# A minibinder against a baseplate protein J-like domain

The starting design was an 88-residue minibinder, with four strands and two helices, set against a baseplate protein J-like domain-containing protein from the Klebsiella/Raoultella group. All structures and binding effects here were computed and would need confirming by experiment.

Target sequence: MGGGGEVTPNVRNNTVTVNDWPDNYVIPFVTPLLQRVTVTYQWGTESVNYLTDATVASLVSAPTIQYVNGIFAGKPLNVNNLKDAFLQAINSTIDMGLISTLNVVVTINGVITPPDAGTNIISGDKFSYFYIASDGVIVTGA

Starting binder: MRIYEELEVGGRRVLIEIEEEKPEDGSGYILRVRLGDNRLIFELPFKSEEDAEKAFKVIKDFLLSKPSEEDDFEIVKELFKAILKELR

Structure prediction before any mutation:
């Protein structure tokens, strides 16, 4: 039984032997590999009482990290969930109706990775997990 | 994805799922366990949905009854042994 598409040789990178005499089973399993993520929020507002990029970053970092690092290995990253994390983080300070632009740029292992064609998701590797460090959440005013 | 359940075991999230492989011709099922904190993914193929569902229940009962301190190799061994016992 094969999974969809080709995986790297080290993806099912562990085995364990189970002896159940007279049978001897060799069972593969996976220790998932890390895919390092950065998230850049590019935002604009018509509000005269805006926040600095640094202040927005401090508000949005924890929910972004919580979302990305909580994705089970092999499950996709949803850009709409990133947008939601941004909007919820600033909701008490800036009326969301005044956010004129919000674009999200994701990199995986340093490479800008747009959503899969026709979707809002980034599939990533089937046997890997997404990881974002505290310095991986970037906010820029557009 | 036909069946899934997310559990919390020893403060760690676990996802157990059964997914039909090639559903257009009904050729098989994959039971997949994902331990949280990215520790491991364990997969077993089955030809029948009944066997996959039996294995699903075995894995759930095992994980709920065991402490999360066991290393990954022992977890896989014990899960596989428990499934063998139930299906044989």
């Amino acid at each position: 039984m094969g999974g969809g598409g080709e995986v790297t040789p080290n993806v099912r990178n562990n085995t364990v032997t189970v002896n159940d005499w007279p049978d001897n089973y060799v069972i593969p399993f996976v220790t998932p590999l890390l895919q390092r993520v950065t998230v850049t929020y590019q935002w604009g507002t018509e509000s005269v009482n805006y926040l600095t990029d640094a202040t927005v970053a401090s508000l949005v970092s924890a929910p972004t990290i919580q979302y990305v690092n909580g994705i089970f290995a092999g499950k996709p990253l949803n850009v709409n969930n990133l947008k939601d994390a941004f909007l919820q983080a600033i909701n008490s300070t800036i009326d969301m109706g005044l956010i004129s632009t919000l674009n999200v740029v994701v990199t995986i292992n340093g490479v800008i990775t747009p959503p899969d064609a026709g979707t809002n998701i980034i599939s990533g590797d089937k046997f890997s997990y997404f990881y974002i460090a505290s310095d991986g959440v970037i906010v820029t005013g557009a | 994805m036909r069946i899934y359940e997310e559990l919390e075991v020893g403060g760690r999230r676990v996802l157990i799922e059964i997914e039909e492989e090639k559903p257009e011709d009904g050729s098989g099922y994959i039971l997949r366990v994902r331990l949280g904190d990215n520790r491991l993914i364990f997969e077993l193929p089955f030809k029948s949905e009944e066997d996959a569902e039996k294995a699903f229940k075995v894995i759930k009962d095992f994980l709920l009854s065991k402490p999360s301190e066991e290393d990954d190799f022992e977890i896989v061994k014990e899960l596989f042994k428990a499934i063998l016992k139930e299906l044989r």

The binder's fourth strand lay at the centre of the interface, where I41 made a backbone hydrogen bond with target V30 and E43 formed a salt bridge with target R12. The second helix laid F73, V76, F80 and L84 across a largely hydrophobic sheet formed by the target's V16, V18, Y25, I27 and F29. Elsewhere, binder residues E6, R13, L15 and R34 gathered around F72 in a target loop.

## The sheet face and the target's F72 loop

The first step combined E6->A, R34->D and F73->A, and the ranking hardly moved. A6 still rested against target F72, but D34 lost the arginine's hydrogen bond to the backbone of target A73. On the helix, the new alanine kept target V16 and F29 while giving up N14 and T15. Binder R32 picked up hydrogen bonds to the target backbone at A73 and K126, which may have compensated. The starting design remained the running best.

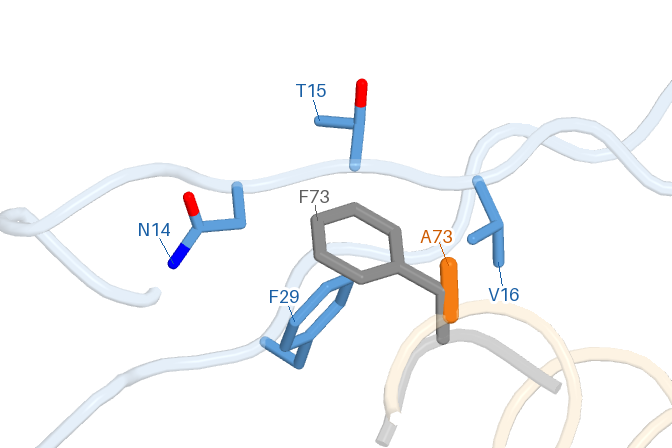
F73->A beside target N14, T15, V16 and F29, with the old side chain gray, the new one orange and target residues blue. Throughout, dashed lines are the polar contacts of just the one model drawn; a bond that most other predictions lack is treated as absent in the text.

Next came R13->S, F80->H and R88->Q, which ranked far worse. R13 had hydrogen-bonded to the backbone of target G70, F80 had covered target V18, Y25 and I27, and R88 had paired with target D20. The variant could not be placed reliably, so its contacts were unknown, and any of these changes could have been responsible.

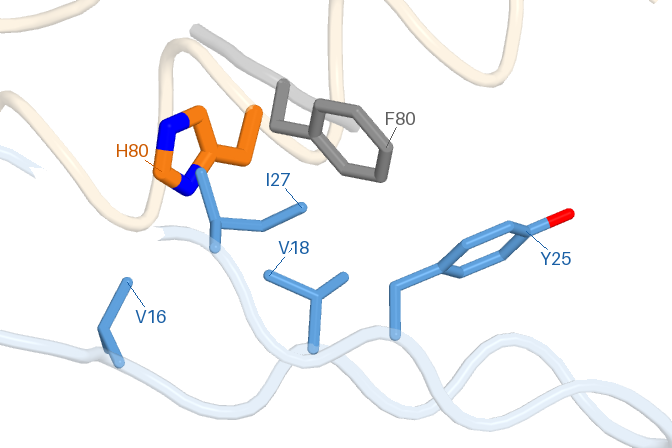
F80->H, with the variant laid onto the earlier design's pose, near target V16, V18, Y25 and I27.

R13->Y on its own was predicted to weaken binding greatly. The tyrosine, on the second strand, still lay against target F72, but the hydrogen bond to target G70 was gone, and a new contact between binder L40 and target F29 did not make up the difference. Arginine probably suited this site because its stem could lie along the ring while its tip reached the backbone.

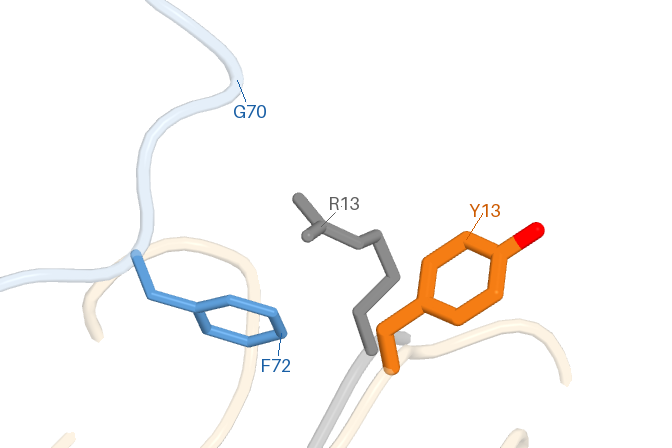
R13->Y with target G70 and F72.

## The helices and the central strand

V58->G, in the first helix, ranked better and was carried forward. Neither valine nor glycine made lasting contact with the target, and glycine usually destabilizes a helix, so the gain had no evident structural explanation.

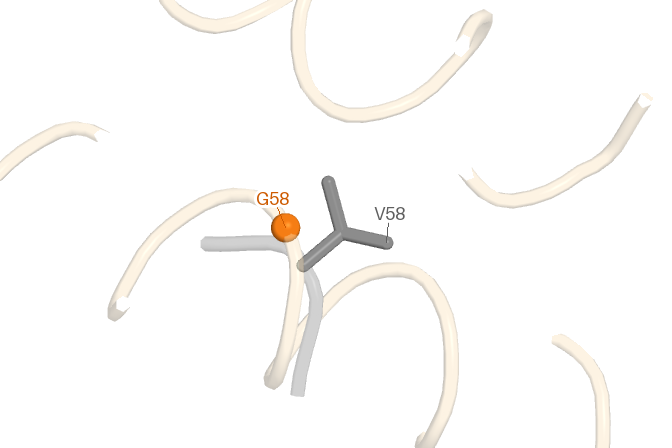
V58->G, with no target residue near enough to draw.

On that background, R13->K, E43->W and F80->M ranked far worse. The lysine only grazed target G70, without arginine's hydrogen bond or its contact with target F72. W43 spread over target R12, V30 and F127 at the cost of the salt bridge, and M80 kept target V18 and I27 but missed Y25. Separate parts of the interface had changed at once, so the blame could not be divided.

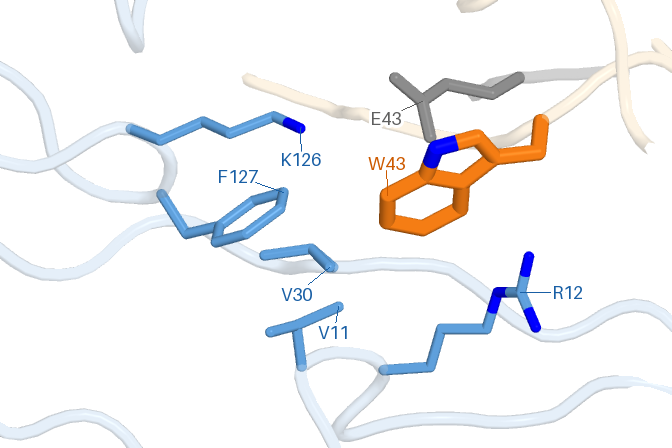
E43->W among target V11, R12, V30, K126 and F127.

Tested alone, F73->A left the ranking essentially unchanged and was not kept. The phenylalanine had touched target N14, T15, V16 and F29, whereas alanine reached only V16. For all the surface it covered, the ring apparently contributed little.

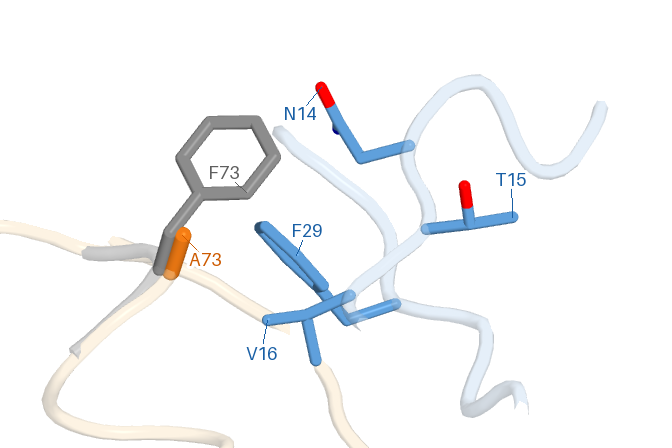
F73->A with target N14, T15, V16 and F29.

A large predicted weakening of binding followed from the next combination, R13->L, R32->D and V76->F. No dependable pose emerged. Leucine could not supply R13's hydrogen bond to target G70, and phenylalanine may have been too bulky where V76 had fitted against target V16 and F29. R32 had no persistent target contact in the running best, leaving the effect of its charge reversal unclear.

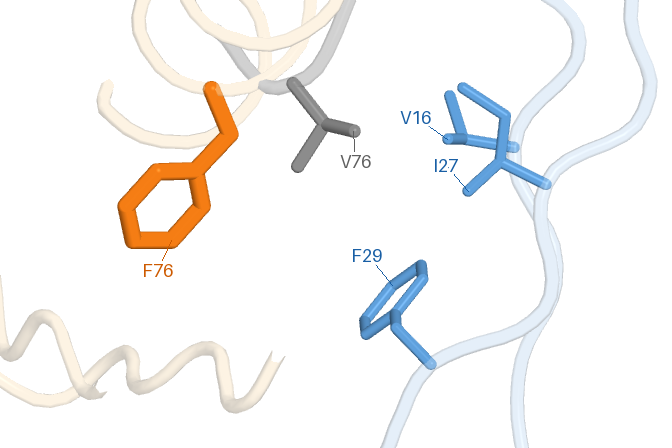
V76->F near target V16, I27 and F29.

The step with E17->Y, L40->V and F73->W also ranked far worse, and its placement was again uncertain. Tyrosine removed the charge that had paired E17 with target K75. Valine shortened a side chain that had reached target F29, and tryptophan enlarged the ring lying over target N14, T15, V16 and F29. Lost charge pairing and poor fit were both plausible causes.

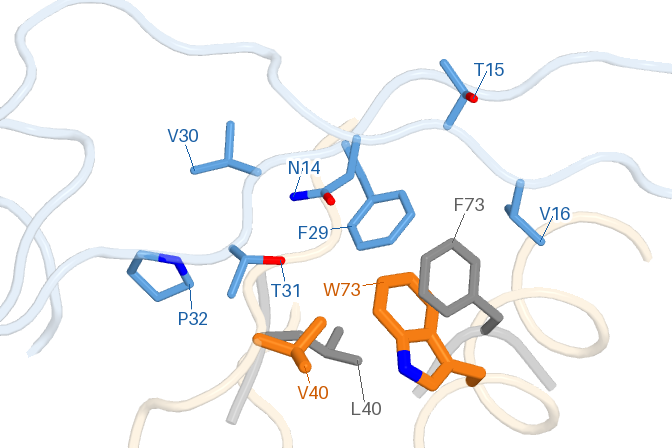
F73->W and L40->V near target N14, T15, V16, F29, V30, T31 and P32.

With L84->H, near the end of the second helix, predicted binding weakened sharply. Leucine had rested on target D20 and Y25, and histidine kept only Y25. Other contacts shifted too: binder I41 left target F127 and binder D72 left target F29, although F42 and K81 gained some packing. A flat, polar ring probably seated this end of the helix less well than leucine had.

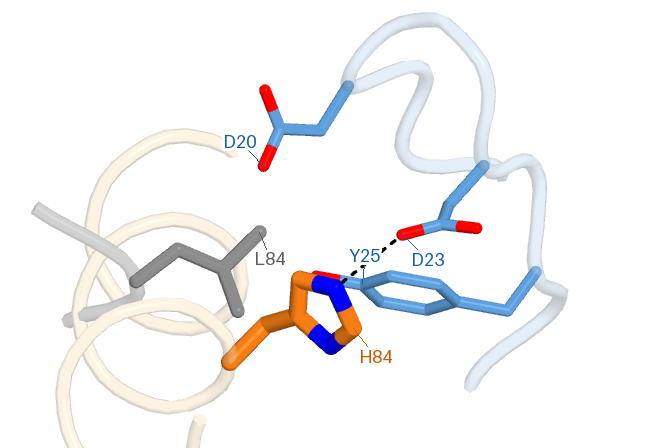
L84->H beside target D20, D23 and Y25.

## The binder's loops

Together, G28->E, D37->E and N38->H were predicted to strengthen binding, and they joined G58 in the running best. Position 28, in the third strand, had no steady contact before or after. In the loop that follows, D37 had made none either, but E37 lay against target G70 and formed a backbone-to-backbone hydrogen bond with target A73. H38 kept the asparagine's contact with target Y129, and also packed against target N69 and hydrogen-bonded to its backbone. This closer fit of the loop was the likely benefit, though no mutation was tested separately.

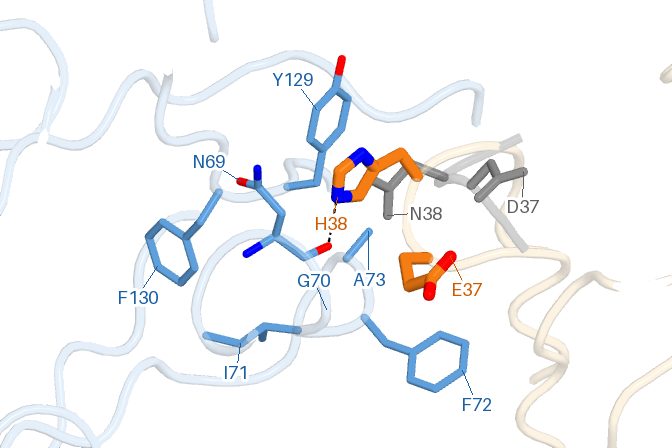
N38->H and D37->E beside target N69 through A73, Y129 and F130.

K22->P made no appreciable difference to the ranking and was left behind. Neither residue engaged the target from this loop, and any stiffening by proline brought no apparent benefit.

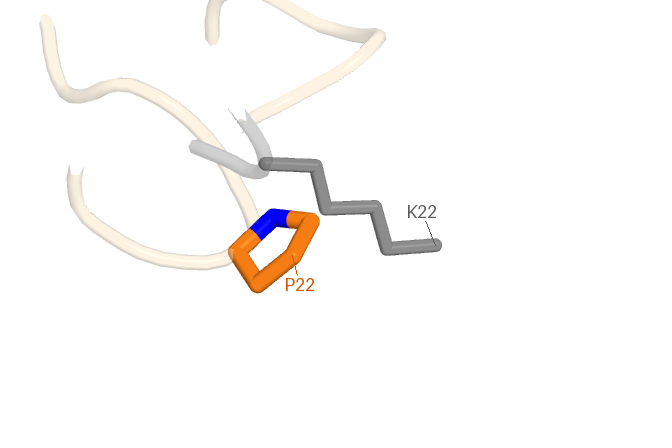
K22->P, with no target residue close enough to show.

E37->F, D72->H and F73->M ranked far worse. F37 merely brushed target N69, I71 and F72, having lost both the packing on G70 and the backbone bond to A73. On the helix, H72 still met target F29, and M73 retained target V16 and F29. Since position 73 had tolerated alanine, the disturbed loop was a reasonable suspect, but not a proven one.

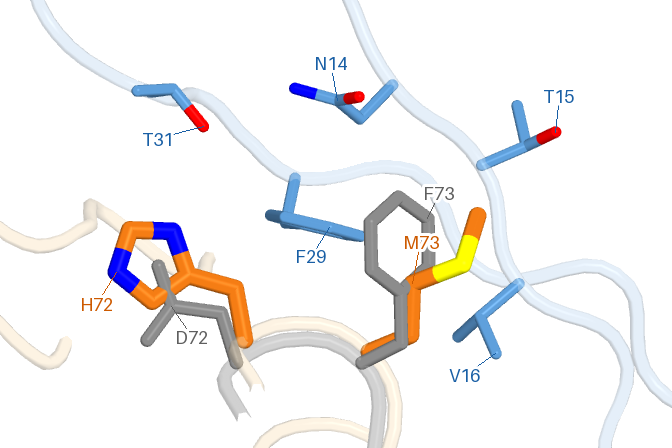
F73->M and D72->H with target N14, T15, V16, F29 and T31.

## The fourth strand and its neighbours

The single mutation L40->A ranked worse. In the running best, this fourth-strand leucine had only skimmed target F29, V30 and P32, and alanine actually packed against F29. However, binder D72 lost target F29 and binder F73 lost target T15, suggesting that leucine had helped to position the helix.

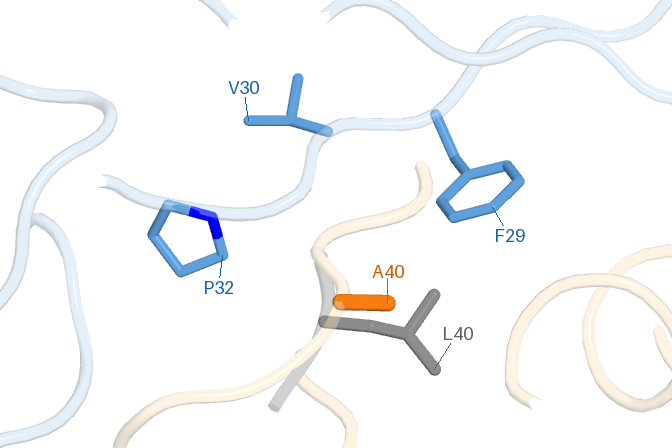
L40->A near target F29, V30 and P32.

Combining E17->D, G36->I and F42->N was predicted to weaken binding severely. The shorter D17 no longer formed the salt bridge with target K75. I36 pressed against target G70 and F72, while its neighbours E37 and H38 lost their hydrogen bonds to the target, perhaps because the loop needed glycine's flexibility. N42 exchanged hydrophobic packing on target I27 for contact with target F29 and a hydrogen bond to the backbone of target P28. The new contacts evidently did not offset the losses.

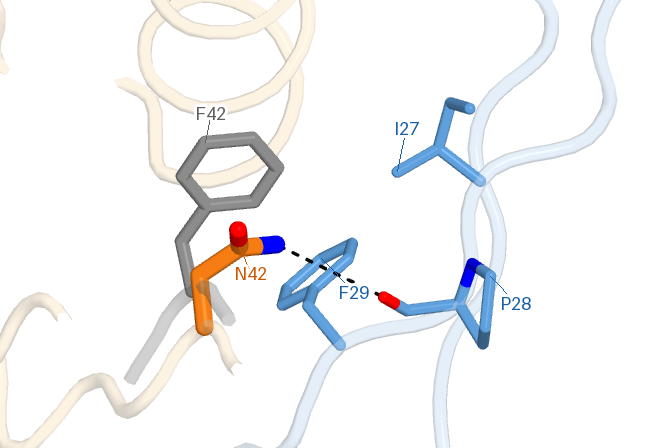
F42->N with target I27, P28 and F29.

The variant carrying F42->A, E43->D and V76->Q ranked far worse as well. A42 no longer reached target I27, and Q76 lost valine's hold on target V16 and F29. D43 had a backbone hydrogen bond to target R12 in place of the salt bridge, and no longer lay against target F127. Binder E21 found a salt bridge with target K126 and binder F80 spread onto target V16 and F29, but these gains apparently could not replace the central contacts.

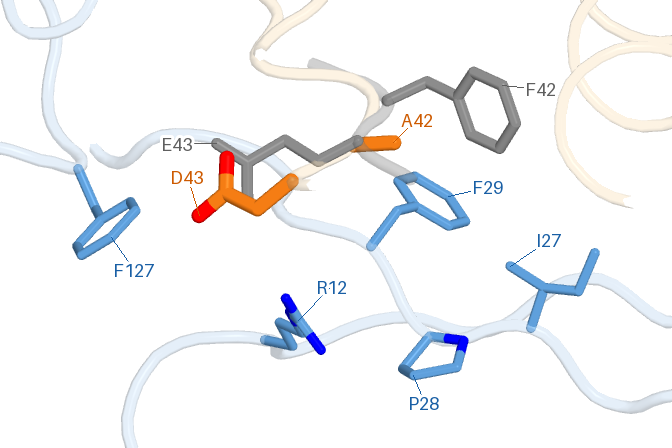
E43->D and F42->A among target R12, I27, P28, F29 and F127.

With H38->Y, L40->F and F80->M, the design ranked worse. Y38 stayed on target Y129 but lost histidine's packing and hydrogen bond at target N69. F40 met target F29, and this time M80 reached the same target residues as phenylalanine had, V18, Y25 and I27. The loss at N69 may have mattered, as may the same small loss of helix contacts seen with alanine at position 40.

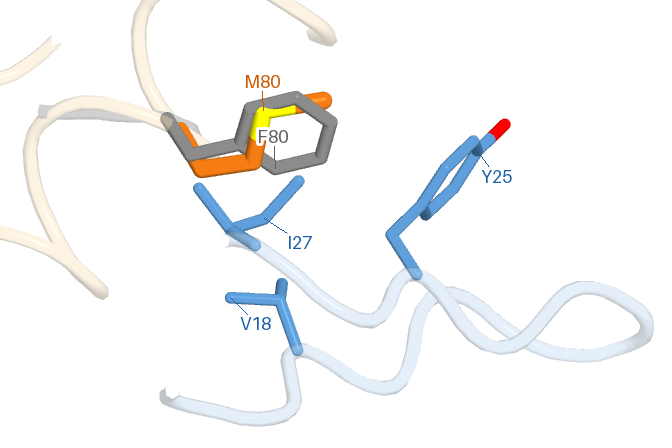
F80->M against target V18, Y25 and I27.

R34->K, in the third strand, ranked about level with the running best and was not adopted. Lysine reproduced arginine's packing on target F72 and its hydrogen bond to the backbone of target A73, and it also kept a positive charge near target K75. A new salt bridge between binder E43 and target K126 brought no clear gain.

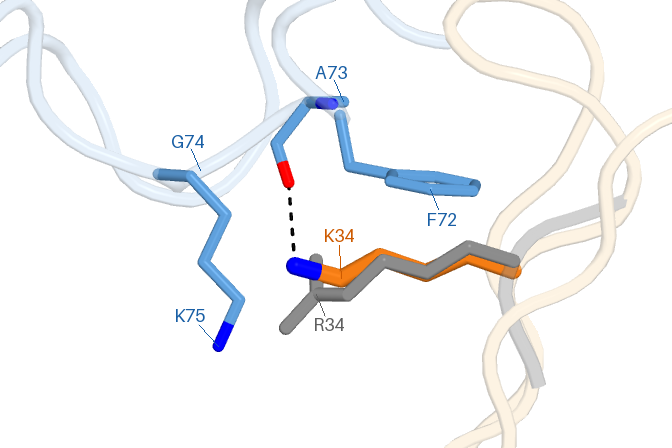
R34->K beside target F72, A73, G74 and K75.

## The interface as a whole

The best design overall carried G28->E, D37->E, N38->H and V58->G. It ranked far better than the start, and its interface was predicted with confidence.

Final binder: MRIYEELEVGGRRVLIEIEEEKPEDGSEYILRVRLGEHRLIFELPFKSEEDAEKAFKGIKDFLLSKPSEEDDFEIVKELFKAILKELR

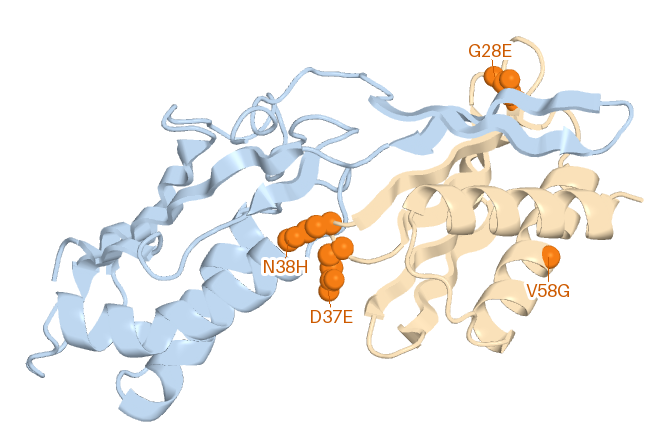
The final complex, with the target pale blue, the binder pale orange and the side chains that differ from the start as orange spheres.

Around the target's F72 loop, the predictions favored a binder that combined packing with hydrogen bonds to the backbone. Arginine at binder position 13 was the clearest case, since every variant lacking it ranked far worse. Binder E37 and H38 were favored as part of a group, and position 34 accepted either arginine or lysine.

Over the target's sheet, the predictions favored hydrophobic side chains, with direct support for binder L84 and L40. Support for F42, V76 and F80 came only from combined mutations, as did that for the glutamates at 17 and 43, long enough to pair with target K75 and R12. Binder I41 made the central backbone bond but was never varied, while F73 could shrink to alanine at little cost. The changes to avoid, on these predictions, were replacing R13, putting polar residues on the hydrophobic face, shortening the salt-bridging glutamates, and crowding the binder's loop at positions 36 to 38 with bulky side chains.